# Side-chain replacements in a nanobody against acylphosphatase

The target was an acylphosphatase from the Terrabacteria group: MEAVHLLVSGTVQGVGYRAACRRAAESAGATGWVRNLDDGRVEAVVAGSREAVEAMVVWCHEGPRAAVVDRVEAAPLDAPPPGLADRFEVR

The starting nanobody, numbered sequentially along its chain: DVQLQESGGGLVQAGGSLRLSCAASGSIDDFNIVGWWRQAPGKEREFVARITNRGRIALADSVKGRFTISIDSAENTLALQMNRLKPEDTAVYYCFAYQGKLYWGQGTQVTVSS

Modelled complex:
């Protein structure tokens, strides 16, 4: 099991990004969460198989149709954070 | 199923250049995202560059100003031009394509000697 912390920059709030991210995570079999930050970025933690985590990092570069993703900063985590729900959460 | 094949890797001295190419079995223009990841020995795969089907490019901070990603639609290939190479760029470089599912190439070795 792997985990990654993600910061997504661009036109990424108010475009359905978090809902689309949850759908992508469910399709990939990943857990974790996604939230909006006050500075306009989207923050996520993604946990799952190596393949699920890789697919989610790439998906974050796409986002939903209305998004314009300028940058994705991905940092590996040593372990999935404790307290993750069974399903991917929008926060 | 999508097949991706990289070429252009090799050994180069620091400060040199290499051009990687990736051929796809289907039309490369049909994927939502195409790009490059790399994996250095003993490290996890890391993002290098991608281009979207709307032509938007992103590069990792460590390669901005040195690497250029492009699509040659006539040749149906994705390219990565790597200039001013550093030993830190030593890795296996993987082409990827994404359209609902993530596909990887088999990788091509790039080695930068100091």
């Amino acid at each position: 099991m792997e985990a990654v912390h993600l910061l997504v920059s661009g036109t990424v709030q108010g475009v359905g990004y978090r809902a689309a991210c949850r759908r992508a995570a469910e399709s990939a079999g990943a857990t974790g969460w996604v939230r909006n930050l006050d500075d306009g970025r989207v923050e996520a933690v993604v946990a799952g198989s190596r393949e699920a985590v890789e697919a989610m990092v790439v998906w974050c570069h796409e986002g939903p149709r209305a998004a314009v993703v300028d940058r994705v900063e991905a940092a590996p985590l040593d372990a999935p954070p404790p307290g993750l729900a069974d399903r991917f959460e929008v926060r | 199923d999508v097949q991706l094949q990289e070429s252009g890797g090799g050994l180069v001295q620091a400060g040199g250049s290499l051009r990687l190419s990736c051929a796809a079995s289907g039309s490369i223009d049909d994927f939502n995202i195409v790009g490059w990841w790399r994996q250095a020995p003993g490290k996890e795969r890391e993002f290098v560059a991608r281009i979207t089907n709307r032509g938007r490019i992103a590069l990792a901070d460590s390669v901005k100003g040195r690497f250029t990603i492009s699509i040659d639609s006539a040749e149906n290939t994705l390219a990565l031009q790597m200039n001013r190479l550093k030993p830190e760029d030593t890795a296996v470089y993987y082409c990827f394509a994404y359209q609902g599912k993530l596909y990887w190439g088999q990788g091509t070795q790039v080695t930068v000697s100091s």

All structures and binding effects described here, however plausible, were computed rather than measured.

1. Asn32His/Arg54Met. In the binder, Asn32 of CDR1 hydrogen-bonded to target Glu62, and Arg54 of CDR2 to the backbone of target Arg65. With both replaced, recognition was predicted to deteriorate, so the starting design remained the parent. His32 kept its bond, while Met54 found no lasting partner; either replacement could have been responsible.

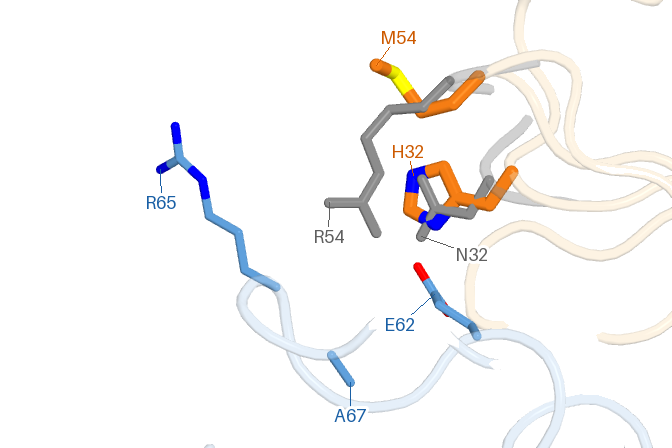
Asn32His/Arg54Met near target Glu62, Arg65 and Ala67, with old side chains gray, new ones orange and target residues blue. Each close-up shows one of several predicted models, with close polar atoms joined by dashes; the text follows the consensus of the predictions, so the two can differ.

2. Ile33Val/Arg54Gly. Ile33 of CDR1 lay against Val58, His61 and Glu62 of a target helix, while Arg54 bonded to the target's Arg65 backbone. The pair was expected to leave the complex about as strong, and was not retained. Val33 no longer reached His61, Gly54 held nothing, and binder Trp37 lost target Val58. Those contacts were apparently dispensable here.

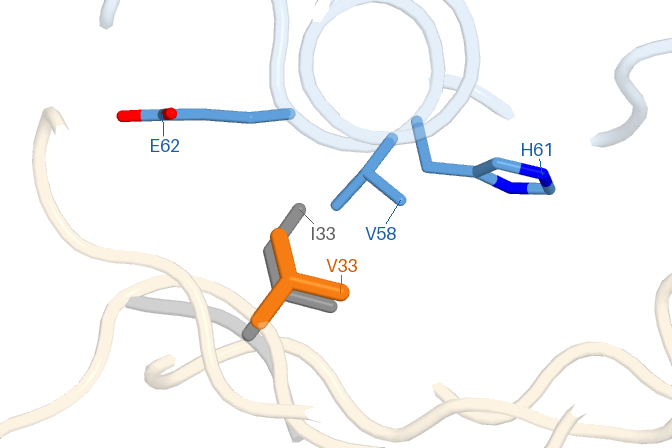
Ile33Val beside target Val58, His61 and Glu62.

3. Phe96Met. Phe96 of CDR3 rested on target Val58. The variant came out ahead in the prediction and became the parent. Met96 covered the same valine, although binder Tyr98 lost target Trp59. A flexible hydrophobic chain may fit around the branched valine better than a rigid ring.

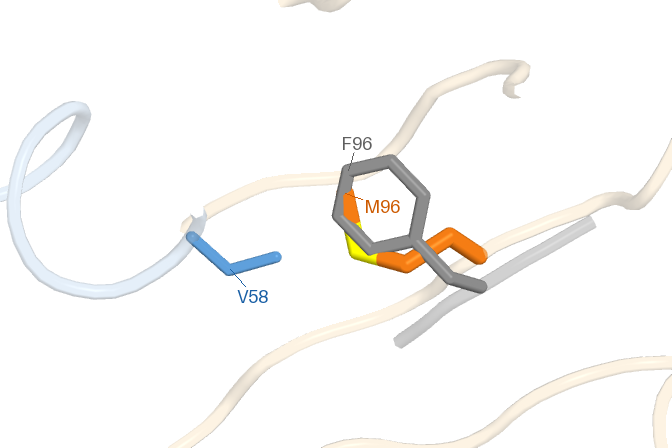
Phe96Met beside target Val58.

4. Ile33Gln/Ala58Phe. Ile33 now touched target His61 and Glu62, and the binder's Ala58, in CDR2, grazed Asp70 on a target strand. Modelling marked the pair as strongly affinity-reducing, and it was dropped. No reliable bound arrangement emerged, leaving no contacts to distinguish the polar replacement from the bulky one.

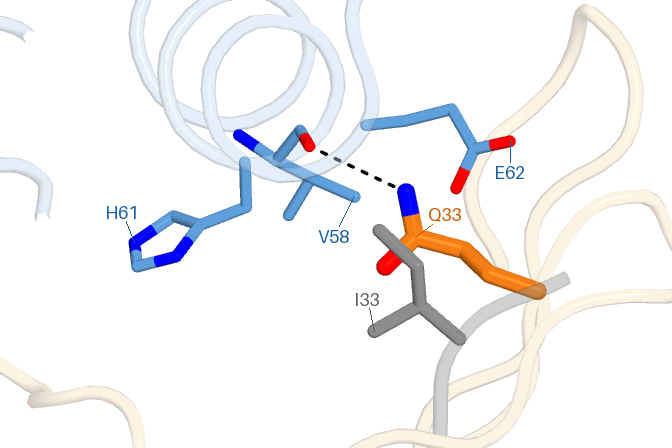
Ile33Gln beside target Val58, His61 and Glu62.

5. Arg56Tyr/Tyr98Lys. Arg56 of CDR2 leaned on target Val68, and Tyr98 of CDR3 on target Val58. Applied to the parent, the pair was roughly neutral for predicted binding and was not kept. Tyr56 still met Val68, while Lys98 formed a salt bridge with target Glu62, perhaps compensating for the lost aromatic packing.

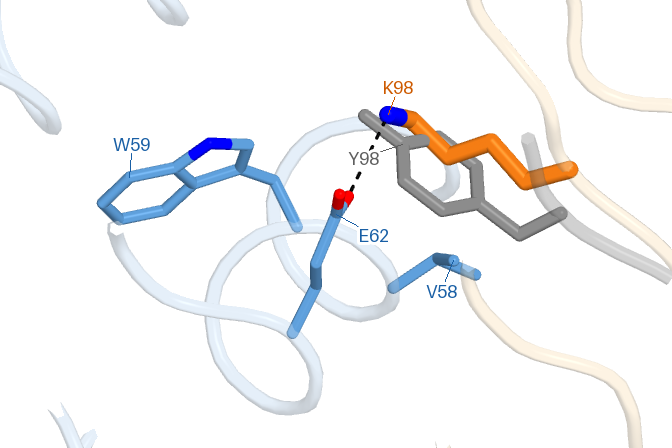
Tyr98Lys among target Val58, Trp59 and Glu62.

6. Arg54Gly/Met96Phe. Arg54 bonded to the backbone of target Arg65, and Met96 covered target Val58. Computed affinity fell sharply, and the parent stood. Gly54 made no stable contact and Phe96 still met Val58, while binder Trp37 and Tyr98 gained target Glu54 and Trp59, respectively. Undoing the methionine probably contributed, but the contacts did not explain so large a loss.

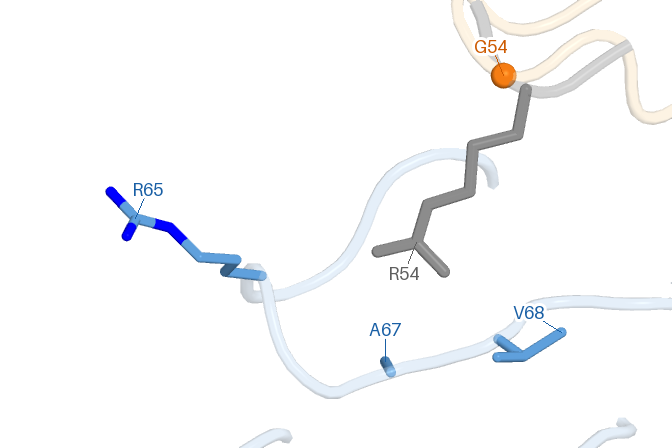
Arg54Gly near target Arg65, Ala67 and Val68.

7. Ile33Gln/Ala58Leu. Ile33 lay on target His61 and Glu62, and binder Ala58 only brushed target Asp70. Recognition was predicted to improve, and both replacements entered the parent. Gln33 touched target Val58 and hydrogen-bonded to its backbone, while Leu58 settled against target Val69 and Asp70. Binder Trp37 gained target His61, Arg50 bonded to that histidine's backbone, and Thr52 took up target Glu62 as Asn32 released it. An unfavorable approach between binder Glu44 and target Glu2 also disappeared. Only leucine versus phenylalanine separated this from variant 4, suggesting that the strand accommodated an aliphatic side chain but not the larger ring.

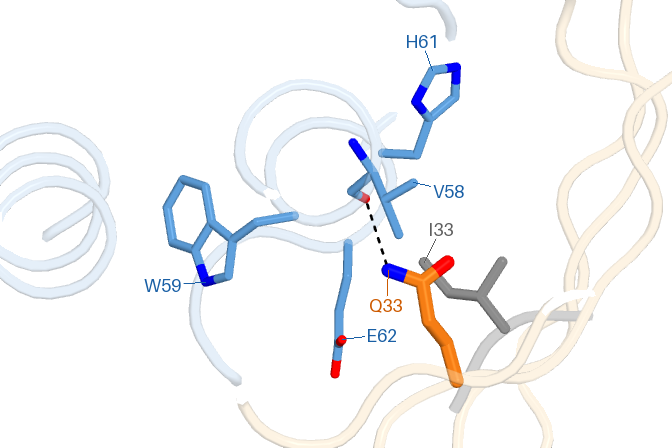
Ile33Gln among target Val58, Trp59, His61 and Glu62.

8. Arg54Ala. Binder Arg54 now lay against target Arg65, bringing two positive charges together. Truncation was expected to leave the complex essentially unchanged, and the parent was kept. Ala54 had no consistent contact, so lost packing and relieved repulsion may have cancelled.

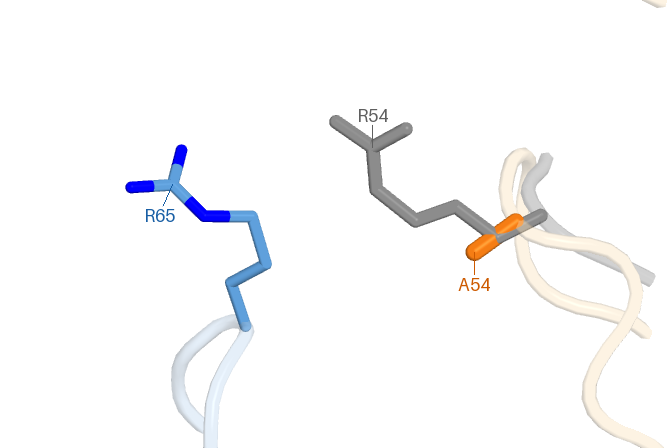
Arg54Ala near target Arg65.

9. Gln33Val/Arg50Lys. Gln33 and Arg50 of CDR2 hydrogen-bonded to the target backbone at Val58 and His61, respectively. This variant was predicted to fall far behind the parent and was discarded. It could not be placed with confidence. Valine has no side-chain donor and lysine is shorter than arginine, so both bonds may have been compromised.

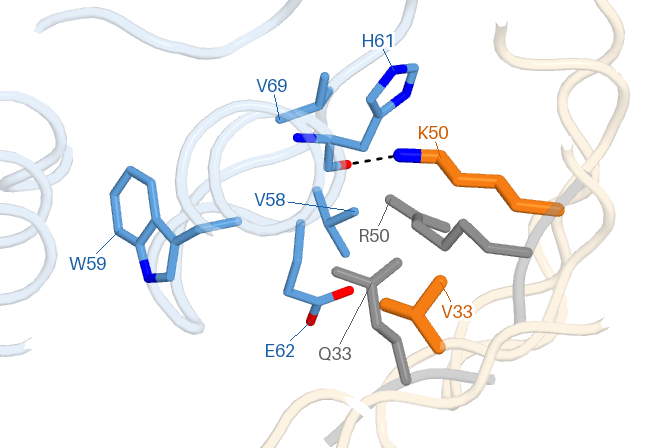
Gln33Val/Arg50Lys among target Val58, Trp59, His61, Glu62 and Val69.

10. Thr52Ile/Tyr98Ser. Thr52 of CDR2 touched target Glu62, and Tyr98 spanned target Val58 and Trp59. The calculation classed the pair as severely affinity-reducing, and neither was retained. No dependable pose was found. Serine may have been too small to cover the hydrophobic patch, or isoleucine unsuited to a neighboring carboxylate.

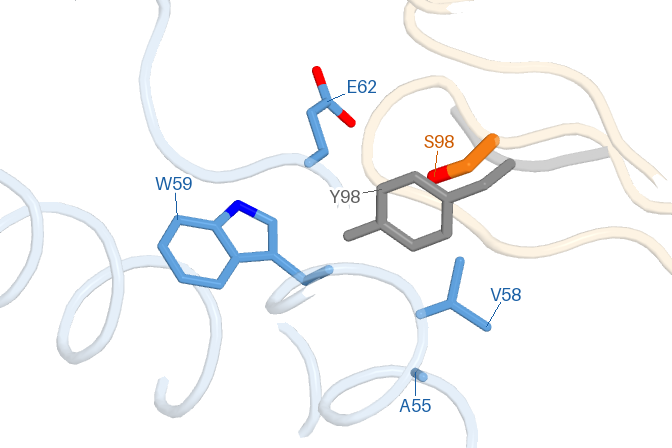
Tyr98Ser among target Ala55, Val58, Trp59 and Glu62.

11. Arg54Tyr/Tyr98Val. Arg54 sat against the like-charged target Arg65, while Tyr98 covered target Val58 and Trp59. Together the replacements disfavored modelled binding, and the parent stayed. Tyr54 lay along Arg65, but Val98 scarcely reached Val58. Binder Arg56 gained a bond to the Arg65 backbone, while Trp37 and Thr52 lost target Val57 and Glu62, respectively. Thinner coverage of the helix was a plausible cause.

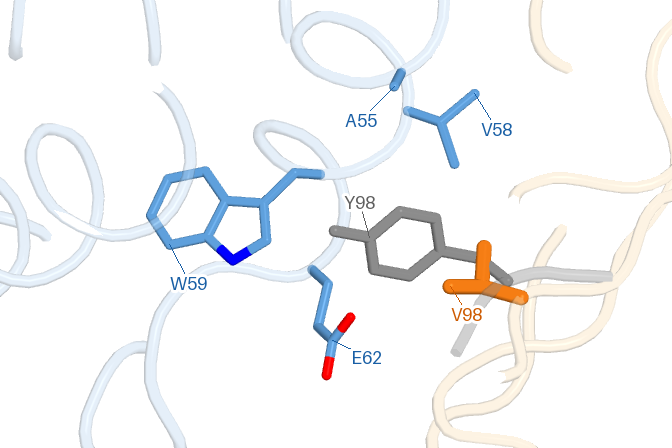
Tyr98Val among target Ala55, Val58, Trp59 and Glu62.

12. Leu58His. Binder Leu58 rested on target Val69 and Asp70. Predicted affinity dropped steeply, so leucine stayed. The model gave no trustworthy complex. This single replacement showed how sensitive the position was, and a flat, polar ring probably could not reproduce leucine's fit against the strand.

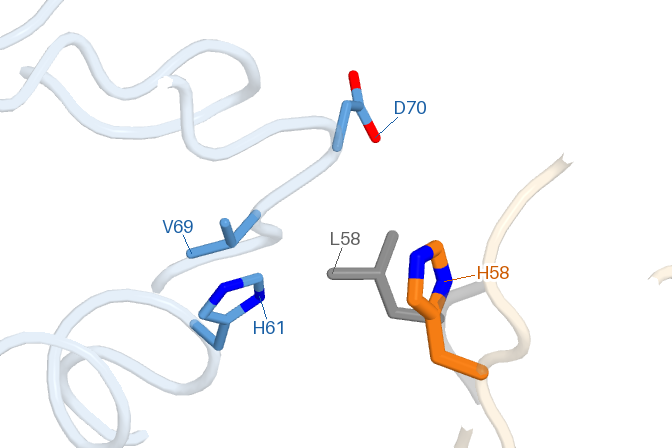
Leu58His beside target His61, Val69 and Asp70.

13. Gln33Glu/Arg56Ala. Gln33 bonded to the backbone of target Val58, whereas Arg56 barely reached target Val68. Recognition was predicted to deteriorate greatly, and the variant was set aside. Glu33 still touched Val58 but lost the bond and put a negative charge against target Glu62. Ala56 made no steady contact, and binder Thr52 lost Glu62. Exchanging an amide donor for a repelled carboxylate seemed the likelier cause, though it was not tested alone.

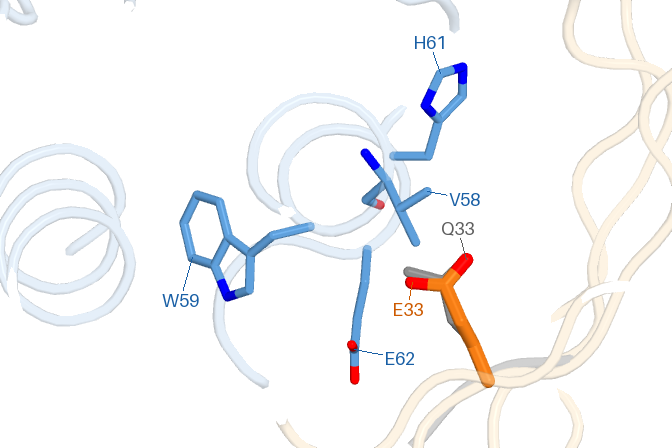
Gln33Glu among target Val58, Trp59, His61 and Glu62.

14. Gln33His/Leu102Lys. Gln33 held the backbone of target Val58, and Leu102 of CDR3 lay across that valine and target Glu54. The pair was expected to weaken the complex considerably and went no further. Its binding geometry remained uncertain. Histidine may have missed the backbone bond, or lysine may have brought charge onto a hydrophobic surface.

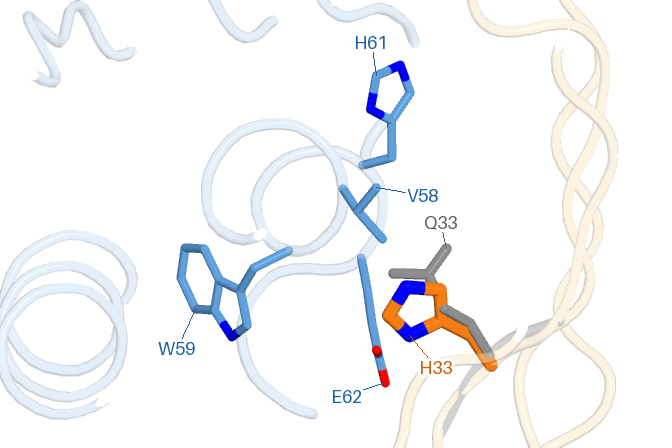
Gln33His, laid onto the parent's pose, among target Val58, Trp59, His61 and Glu62.

15. Arg56Leu/Leu58Tyr. Arg56 skimmed target Val68, and binder Leu58 sat on target Val69 and Asp70. In the prediction this variant trailed far behind the parent, which was retained. No convincing pose resulted. The earlier phenylalanine and histidine made the ring at 58 suspect, although Leu56 could not be excluded.

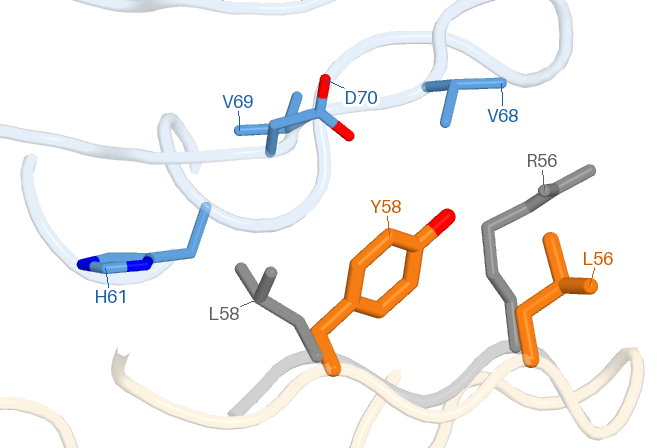
Arg56Leu/Leu58Tyr near target His61, Val68, Val69 and Asp70.

16. Arg54Gln/Leu58Asn. Arg54 adjoined target Arg65, and binder Leu58 covered target Val69 and Asp70. The pair was computed to be strongly affinity-reducing and was not adopted. Gln54 only grazed Arg65, while Asn58 hydrogen-bonded to the Val69 backbone. Since position 54 had tolerated alanine, the new bond was probably a poor substitute for leucine's nonpolar packing.

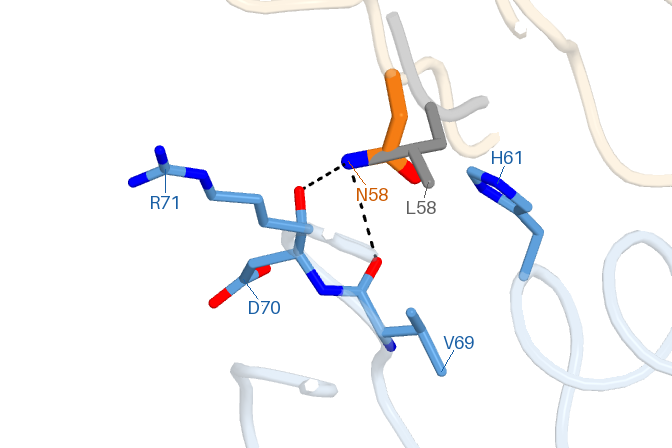
Leu58Asn beside target His61, Val69, Asp70 and Arg71.

17. Arg54Tyr/Arg56Asp. Arg54 pressed against Arg65 in a target loop, and Arg56 made glancing contact with target Val68. Applied to the parent, the pair favored predicted binding and was carried forward. Tyr54 lay against Arg65 without charge repulsion, and Asp56 had no stable partner. Less positive charge near that arginine may have helped, though neither replacement was isolated. Tyr54 had also appeared in variant 11, which pointed toward Val98 as the liability there.

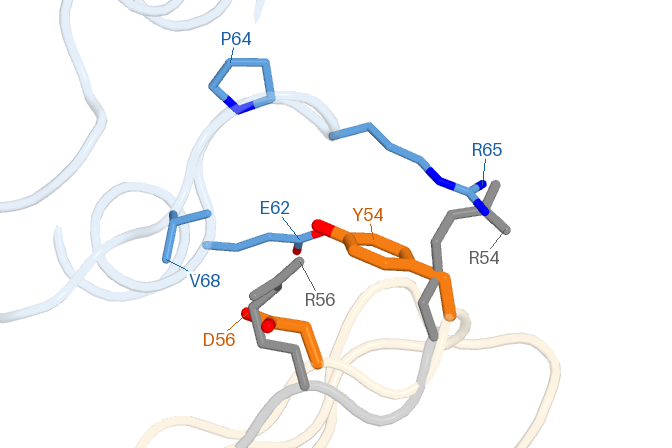
Arg54Tyr/Arg56Asp near target Glu62, Pro64, Arg65 and Val68.

18. Gln33Lys. Gln33 bonded to the backbone of target Val58 and touched target Glu62. Modelled affinity was greatly reduced, so glutamine was kept. Despite the nearby acid, lysine yielded no reliable pose, suggesting that the amide's size and bonding geometry mattered more than complementary charge.

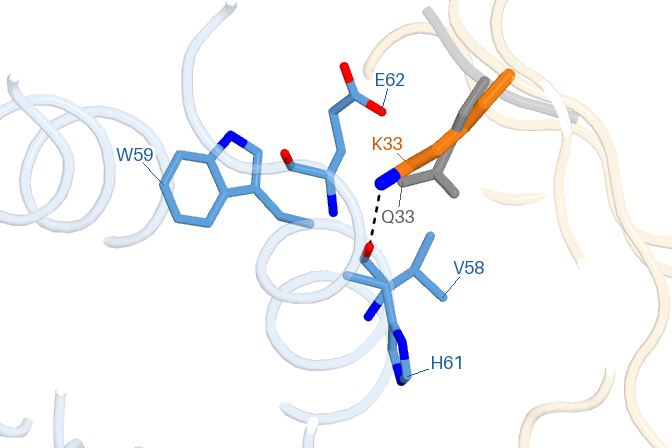
Gln33Lys among target Val58, Trp59, His61 and Glu62.

Variant 17 was the best design overall, with a confidently modelled interface and far better predicted binding than the start. It carried Ile33Gln/Arg54Tyr/Arg56Asp/Ala58Leu/Phe96Met: DVQLQESGGGLVQAGGSLRLSCAASGSIDDFNQVGWWRQAPGKEREFVARITNYGDILLADSVKGRFTISIDSAENTLALQMNRLKPEDTAVYYCMAYQGKLYWGQGTQVTVSS

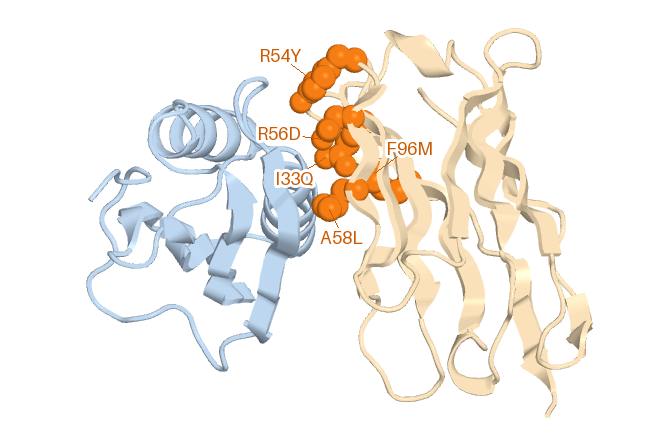
The final complex, with the target pale blue, the binder pale orange and side chains that differ from the start as orange spheres.

The predictions favored a largely hydrophobic cover for the target helix around Val58, Trp59 and His61, supplied by binder Trp37, Phe47, Met96, Tyr98 and Leu102. Methionine was preferred to phenylalanine at binder position 96. Binder Gln33 and Arg50 added hydrogen bonds to the target backbone, and Thr52 met target Glu62. Along the target strand, the models favored leucine at binder position 58 against Val69 and Asp70, with binder Asp61 forming a salt bridge to Arg71. Near target Arg65 they favored binder Tyr54 and Asp56 together over two arginines.

They argued against rings or polar side chains at binder position 58, against charge at 33 once leucine was in place, and, less directly, against small residues at 98. A new hydrogen bond or salt bridge did not by itself ensure a predicted gain.